The surface this nanobody covers on its target, a YlbF family regulator from a Lachnospiraceae bacterium, is mostly helical, with a short loop at one edge. It mixes leucines, isoleucines and tyrosines with charged side chains. Every structure and effect described here comes from computational prediction, and binding has not been measured.

Target: MSSIQKSTEDLIESVKSGAAYRRYRKCEKALKKYPGLSEKLDKLRGDIYRLYDGSNSEELLENTEELQRMYQEMHKIPEVNAYLEAETELILQVRNIYRRLVGEVGIEPPDM

Starting nanobody: QVQLVETGGGLVQTGGSLRLSCKASGRTSDISIMGWFRQAPGKERDFVAKIYWKNDSTTYADSVKGRFTISRDNASNMVYLLMNNLKPEDTAVYYCAAVVIAMRGGIPREFGVYWGQGTQVTVSS

This is the structural model for those sequences.
């Protein structure tokens, strides 16, 4: 096993033993207690993302008021909000690790 | 909160032209899409045209392709709809819309759809 491989495994275990990861997993379990909710949330986020990146159909754009109502209803569920906050926090932790790595190694992308 | 105000509607003869304007104000930094919709009496609101804020990509409903042009002014948060070769079936109230999407960590965390009050376009025979 290379020293990079070993350090990578240690970093992964550190992330998985951290508070952000444990909170994410707890929130994920709480969300799964609602039948079908995670699937509905995934579909909603996917539709919003297609609006954001421009890959949407005309039908999706015509139904934006319904999409807005679904978004509002979803965010009334405390477990949804907790899950999304925990997910965001974990993603930002991982992005910070990446940013630190590329900065210290000196390989930052040109559009930084 | 985003506020939208449409101007430029009116009465025009078949074959004529109009230019609609929409000014966005308020929290405009996360606007992802602006567009135009229309609603004829007794009908549902129909898509007309949209423009993506980040790359100016445009899309049109089939019924208006080649006749209508959506554009924007990068500095002023203005969106325009130039309507040429107007037909009686284009008669409707025209609404400006803005879709606001705020991303955090690559995830859509805020989503809102805002509408103007509409401007009447009437195309006479």
């Amino acid at each position: 096993m290379s020293s990079i491989q070993k350090s990578t495994e240690d970093l992964i275990e550190s992330v998985k033993s951290g508070a952000a990861y444990r909170r994410y997993r707890k929130c994920e379990k709480a969300l799964k207690k609602y039948p079908g909710l995670s699937e509905k949330l995934d579909k909603l986020r996917g539709d919003i993302y297609r609006l954001y990146d421009g890959s949407n159909s005309e039908e999706l754009l015509e139904n934006t008021e319904e999409l807005q109502r679904m978004y509002q209803e979803m965010h009334k569920i405390p477990e949804v909000n907790a899950y999304l906050e925990a997910e965001t926090e974990l993603i930002l932790q991982v992005r910070n690790i990446y940013r630190r790595l590329v900065g210290e190694v000196g390989i930052e992308p040109p559009d930084m | 909160q985003v506020q939208l105000v449409e101007t430029g509607g009116g009465l025009v003869q078949t074959g004529g032209s109009l230019r609609l304007s929409c000014k966005a104000s308020g929290r405009t930094s996360d606007i992802s899409i602006m567009g135009w919709f229309r609603q004829a009496p007794g009908k549902e609101r129909d898509f007309v045209a949209k423009i993506y804020w980040k790359n100016d990509s445009t899309t049109y409903a089939d019924s208006v392709k080649g006749r209508f042009t959506i554009s924007r002014d990068n500095a002023s948060n203005m969106v325009y709809l130039l309507m040429n070769n107007l037909k009686p079936e284009d008669t409707a109230v025209y609404y400006c819309a803005a879709v606001v999407i705020a991303m955090r960590g690559g995830i859509p965390r805020e989503f809102g759809v805002y509408w103007g009050q509409g401007t009447q376009v009437t195309v006479s025979s």

Numbering runs sequentially along each chain rather than following an antibody scheme. Mutations are always in the binder, and each candidate is built on and compared with the incumbent, the best design so far.

## Candidate 1

V99->A/I101->P/I107->V is predicted to weaken binding greatly. In the incumbent's CDR3, I101 rests against target I48, L51 and Y52, and I107 against target I91. Smaller side chains and a backbone-restricting proline could disturb this fit, but the complex cannot be modelled reliably enough to tell.

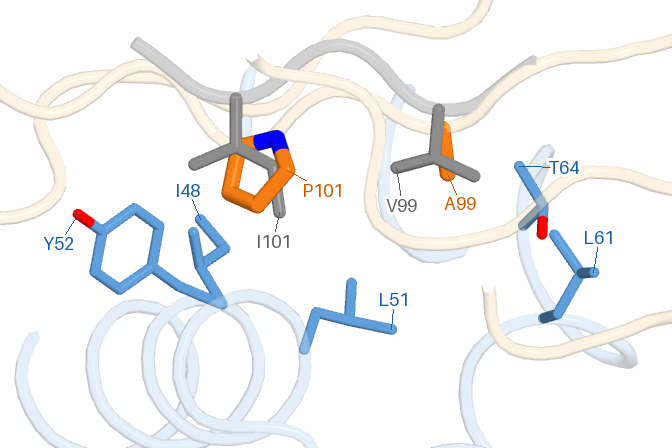
I101->P and V99->A near target I48, L51, Y52 and T64, with old side chains gray, new ones orange and target residues blue. Here and below, any dashes link polar atoms that lie close in one sampled model; the text goes by what most predictions agree on, which may be fewer bonds.

## Candidate 2

Y52->L/R109->K leaves predicted binding essentially unchanged, and the incumbent stays. In CDR2, leucine still touches target G54 but gives up tyrosine's hydrogen bonds to target L51 and N56. Binder K109 keeps the bond to target Y71, which uses the backbone and so needs no particular side chain.

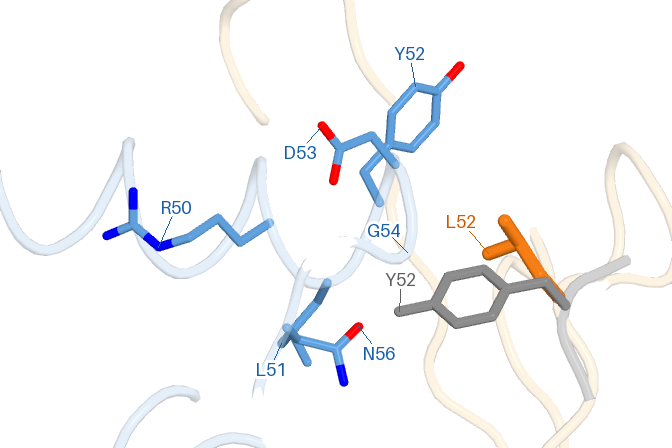
Y52->L beside target L51, G54 and N56.

## Candidate 3

S32->T/R104->M/G106->N is predicted to strengthen binding and becomes the incumbent. Binder R104 only grazed target T88, whereas methionine settles against T88 and L92, plausibly a better home for an uncharged chain. In CDR1, T32 gains contact with target Y52, while binder N106 remains peripheral. The mutations share the credit.

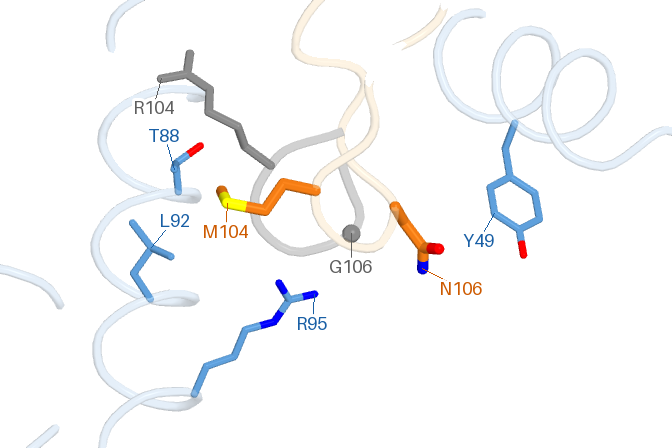
R104->M and G106->N near target Y49, T88, L92 and R95.

## Candidate 4

With I101->R/G105->P, binding is predicted to weaken sharply. No dependable binding arrangement emerges, so any explanation is tentative. Arginine would bring charge to the hydrophobic patch at target I48, L51 and Y52, and proline would stiffen CDR3 near target R95.

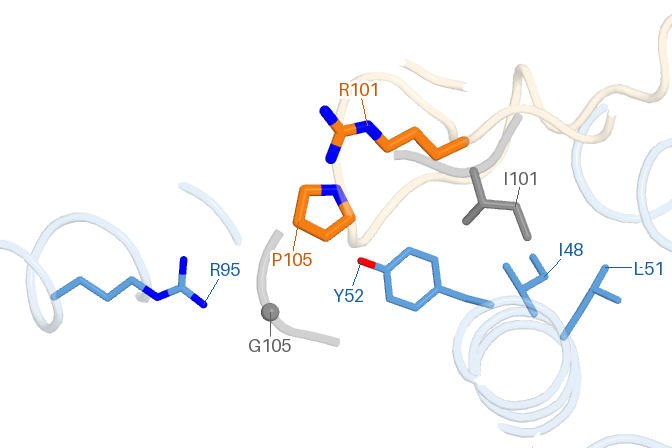
I101->R and G105->P laid onto the earlier design's pose, near target I48, L51, Y52 and R95.

## Candidate 5

M104->F/G112->N is predicted to strengthen binding, so both mutations are carried forward. Phenylalanine keeps methionine's contacts with target T88 and L92 and adds I91 and R95, suggesting that a broad ring suits this helix face. Binder N112 only brushes the target, while binder N106 gains a backbone hydrogen bond to target R45.

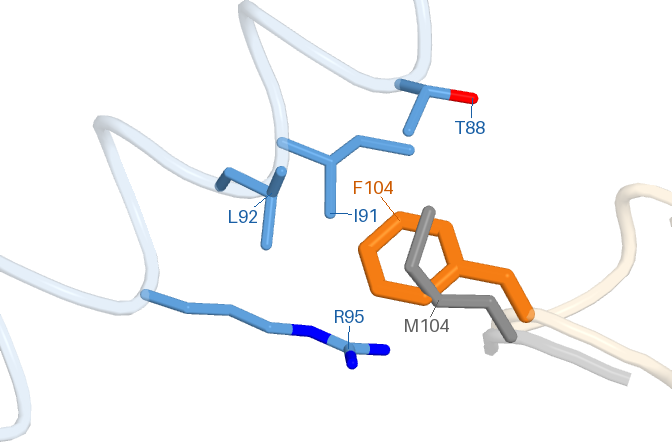
M104->F against target T88, I91, L92 and R95.

## Candidate 6

A large predicted weakening of binding follows I101->F/F104->H. Binder F101 touches the same residues as isoleucine did. Binder H104 hydrogen-bonds to target T88 but leaves I91, L92 and R95. That lost nonpolar cover is a plausible cause, although the bulkier F101 may contribute.

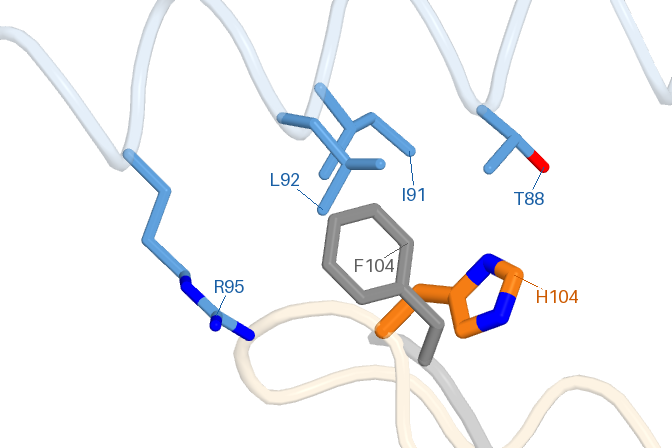
F104->H beside target T88, I91, L92 and R95.

## Candidate 7

Y52->H/W53->L takes over as incumbent, being predicted to strengthen binding. The binder's tyrosine had by now been resting only on target G54. Histidine, compact and polar, hydrogen-bonds to target N56 and the L51 backbone and lies against L61. Neither side chain at binder position 53 makes lasting contact, though an indirect effect is possible.

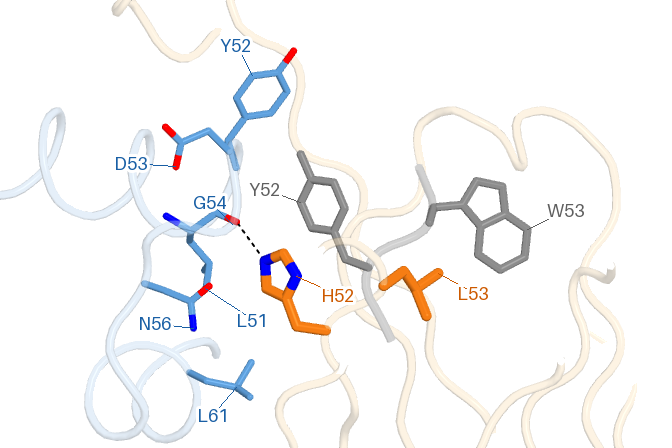
Y52->H and W53->L near target L51, G54, N56 and L61.

## Candidate 8

H52->Y/K54->R is predicted to weaken binding. Tyrosine keeps the bond to the target's L51 backbone but loses histidine's contacts with N56 and L61. Binder R54 stays against target D53, moving its hydrogen bond from the backbone of target Y52 to that of D53.

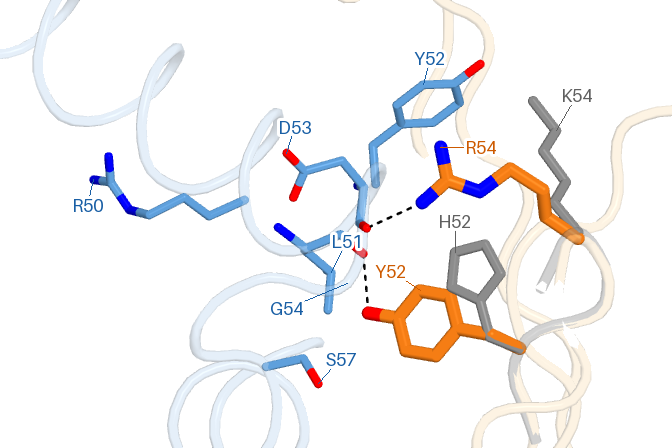
H52->Y and K54->R near target L51, D53 and G54, with the old binder laid onto the new pose.

## Candidate 9

I33->R/F111->Y is predicted to weaken binding severely, and yields no trustworthy complex. Binder I33 in CDR1 had covered target L51, L61 and T64, while F111 in CDR3 lay among target I48, T64, L67, Q68 and Y71. Adding a charge and a hydroxyl to these largely nonpolar contacts may be costly.

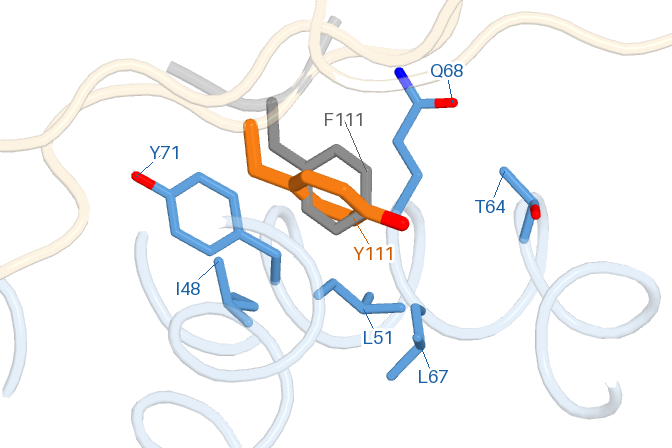
F111->Y among target I48, L67, Q68 and Y71.

## Candidate 10

For K54->I/F104->Q, the prediction is much weaker binding. Isoleucine touches target Y52 but cannot make lysine's hydrogen bond to its backbone. Glutamine scarcely reaches target T88 and abandons I91, L92 and R95, a second hint that polar side chains suit binder position 104 poorly.

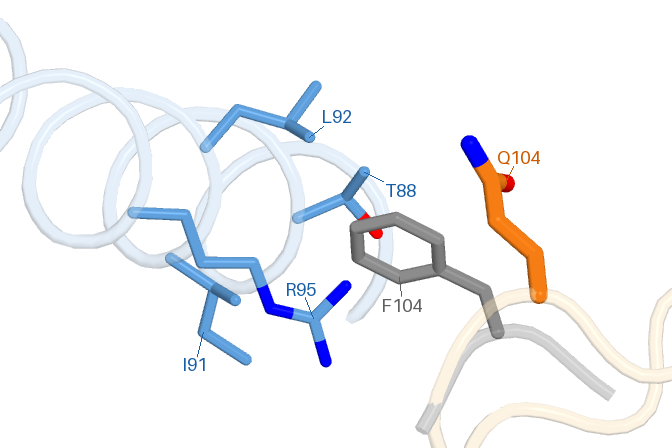
F104->Q beside target T88, I91, L92 and R95.

## Candidate 11

V99->S/R109->M/E110->I is predicted to weaken binding. Serine gives up valine's packing on target T64, while binder positions 109 and 110 meet target Y71 much as before. Elsewhere, binder N106 loses a hydrogen bond to target R45 and binder I107 leaves target L84, so CDR3 may sit less snugly.

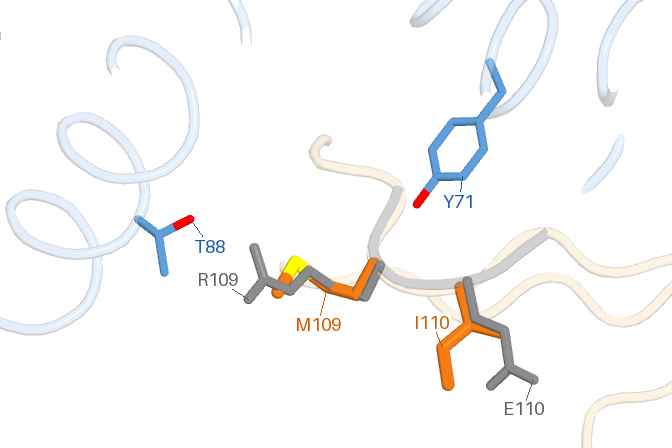
R109->M and E110->I near target Y71 and T88.

## Candidate 12

Binding is predicted to weaken with G105->E/F111->Y. Glutamate gains a salt bridge to target R95 and contact with I91. Tyrosine keeps most of phenylalanine's neighbours, trading a backbone hydrogen bond with target Q68 for a bond to T64. Binder I33 and I107 each lose a contact, but the changes offer no clear explanation.

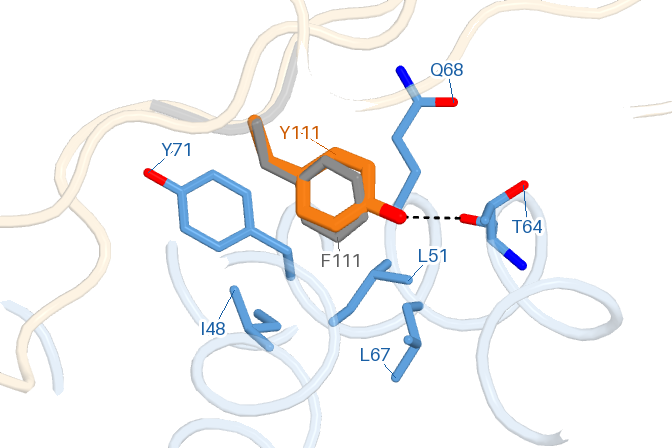
F111->Y among target I48, L51, T64, L67, Q68 and Y71.

## Candidate 13

T58->N/F104->L/R109->Y is predicted to weaken binding. Leucine retains only target I91 from phenylalanine's patch, so hydrophobicity without breadth may fall short. Binder Y109 reaches target T88, I91 and R95 but drops the backbone bond to Y71. Binder position 58 stays marginal, and CDR2 loses hydrogen bonds to target N56.

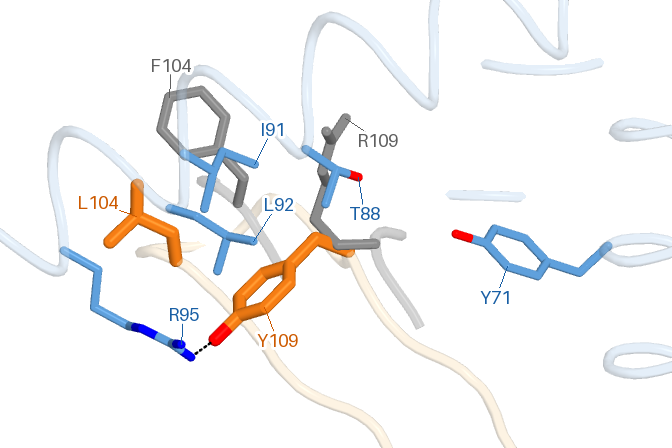
F104->L and R109->Y near target Y71, T88, I91 and R95, with the old binder laid onto the new pose.

## Candidate 14

The prediction for H52->Y/E110->G is weaker binding. Tyrosine makes several backbone hydrogen bonds to the target, and binder G110 adds one with target Y71, yet binder positions 52 and 55 both lose their bonds to target N56. Together with candidate 8, this points toward histidine in the present CDR2, though neither comparison isolates it.

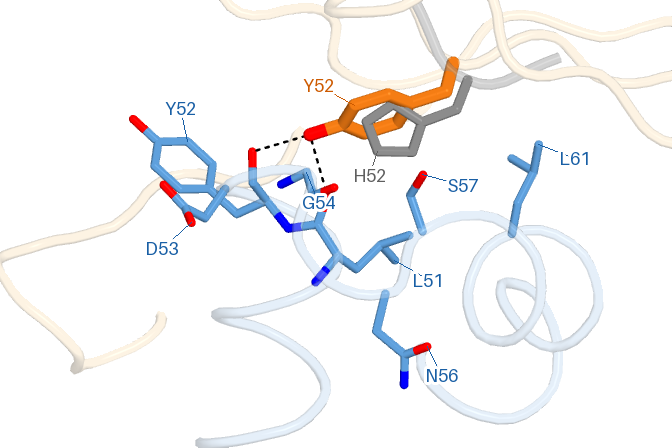
H52->Y beside target L51, G54, N56 and L61.

## Candidate 15

I101->W/F111->N is predicted to weaken binding drastically. Asparagine only skims target Q68, Y71 and Q72, vacating the site phenylalanine filled. Tryptophan shifts from isoleucine's partners, target L51 and Y52, to I48 and Q68, apparently without making up the loss.

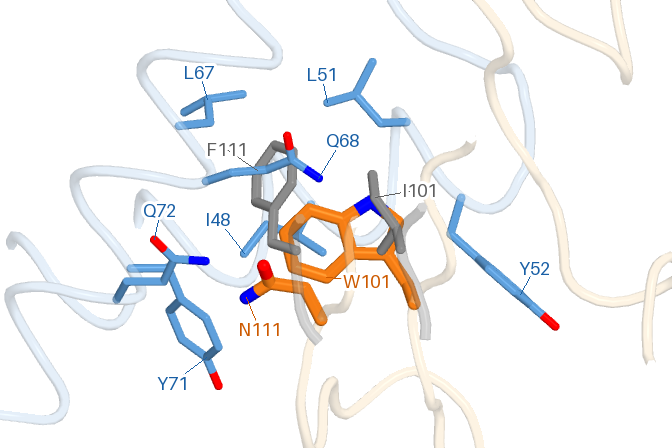
F111->N and I101->W near target I48, L51, Y52, Q68 and Y71.

## Candidate 16

S57->A/I107->R is predicted to weaken binding. Arginine forms a salt bridge with target E87 but gives up isoleucine's packing on L84 and T88 and approaches the target's positive R45, which may repel it. Binder position 57 has little contact either way, although CDR2 again loses bonds to target N56.

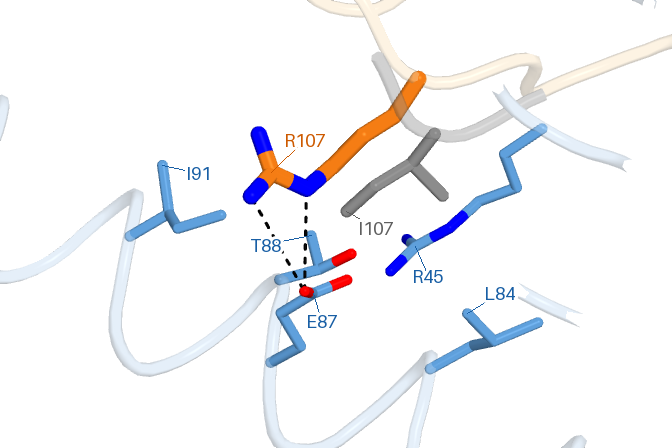
I107->R among target R45, L84, E87, T88 and I91.

## What the target wants

The best design is candidate 7, with a confidently modelled interface and predicted binding far stronger than the start's. It carries S32->T/Y52->H/W53->L/R104->F/G106->N/G112->N.

Final nanobody: QVQLVETGGGLVQTGGSLRLSCKASGRTSDITIMGWFRQAPGKERDFVAKIHLKNDSTTYADSVKGRFTISRDNASNMVYLLMNNLKPEDTAVYYCAAVVIAMFGNIPREFNVYWGQGTQVTVSS

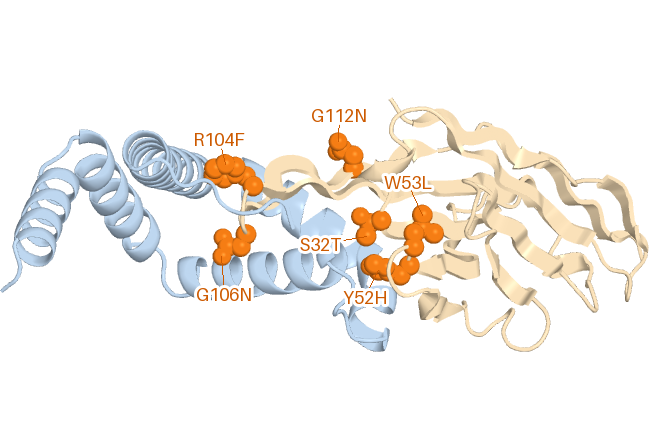
The final complex, with the target pale blue, the binder pale orange and side chains that differ from the start as orange spheres.

The predictions favor a largely hydrophobic CDR3 spread across the helices. Binder F104 supplies a broad ring over target T88, I91, L92 and R95, and binder F111 fills the site around target I48, L67 and Y71. Medium-sized aliphatic chains suit binder position 101 against target L51 and Y52, position 107 against target L84 and T88, and position 33 against target L51 and L61. At the target's loop, the predictions favor polar partners: binder H52 and N55 bonding to target N56, and binder K54 to the backbone of target Y52.

They disfavor polar or smaller replacements for the two phenylalanines, charge at the aliphatic positions, and proline or bulky rings at binder position 101. New salt bridges do not by themselves ensure stronger predicted binding. Because every candidate combines mutations, each single-position preference remains an inference.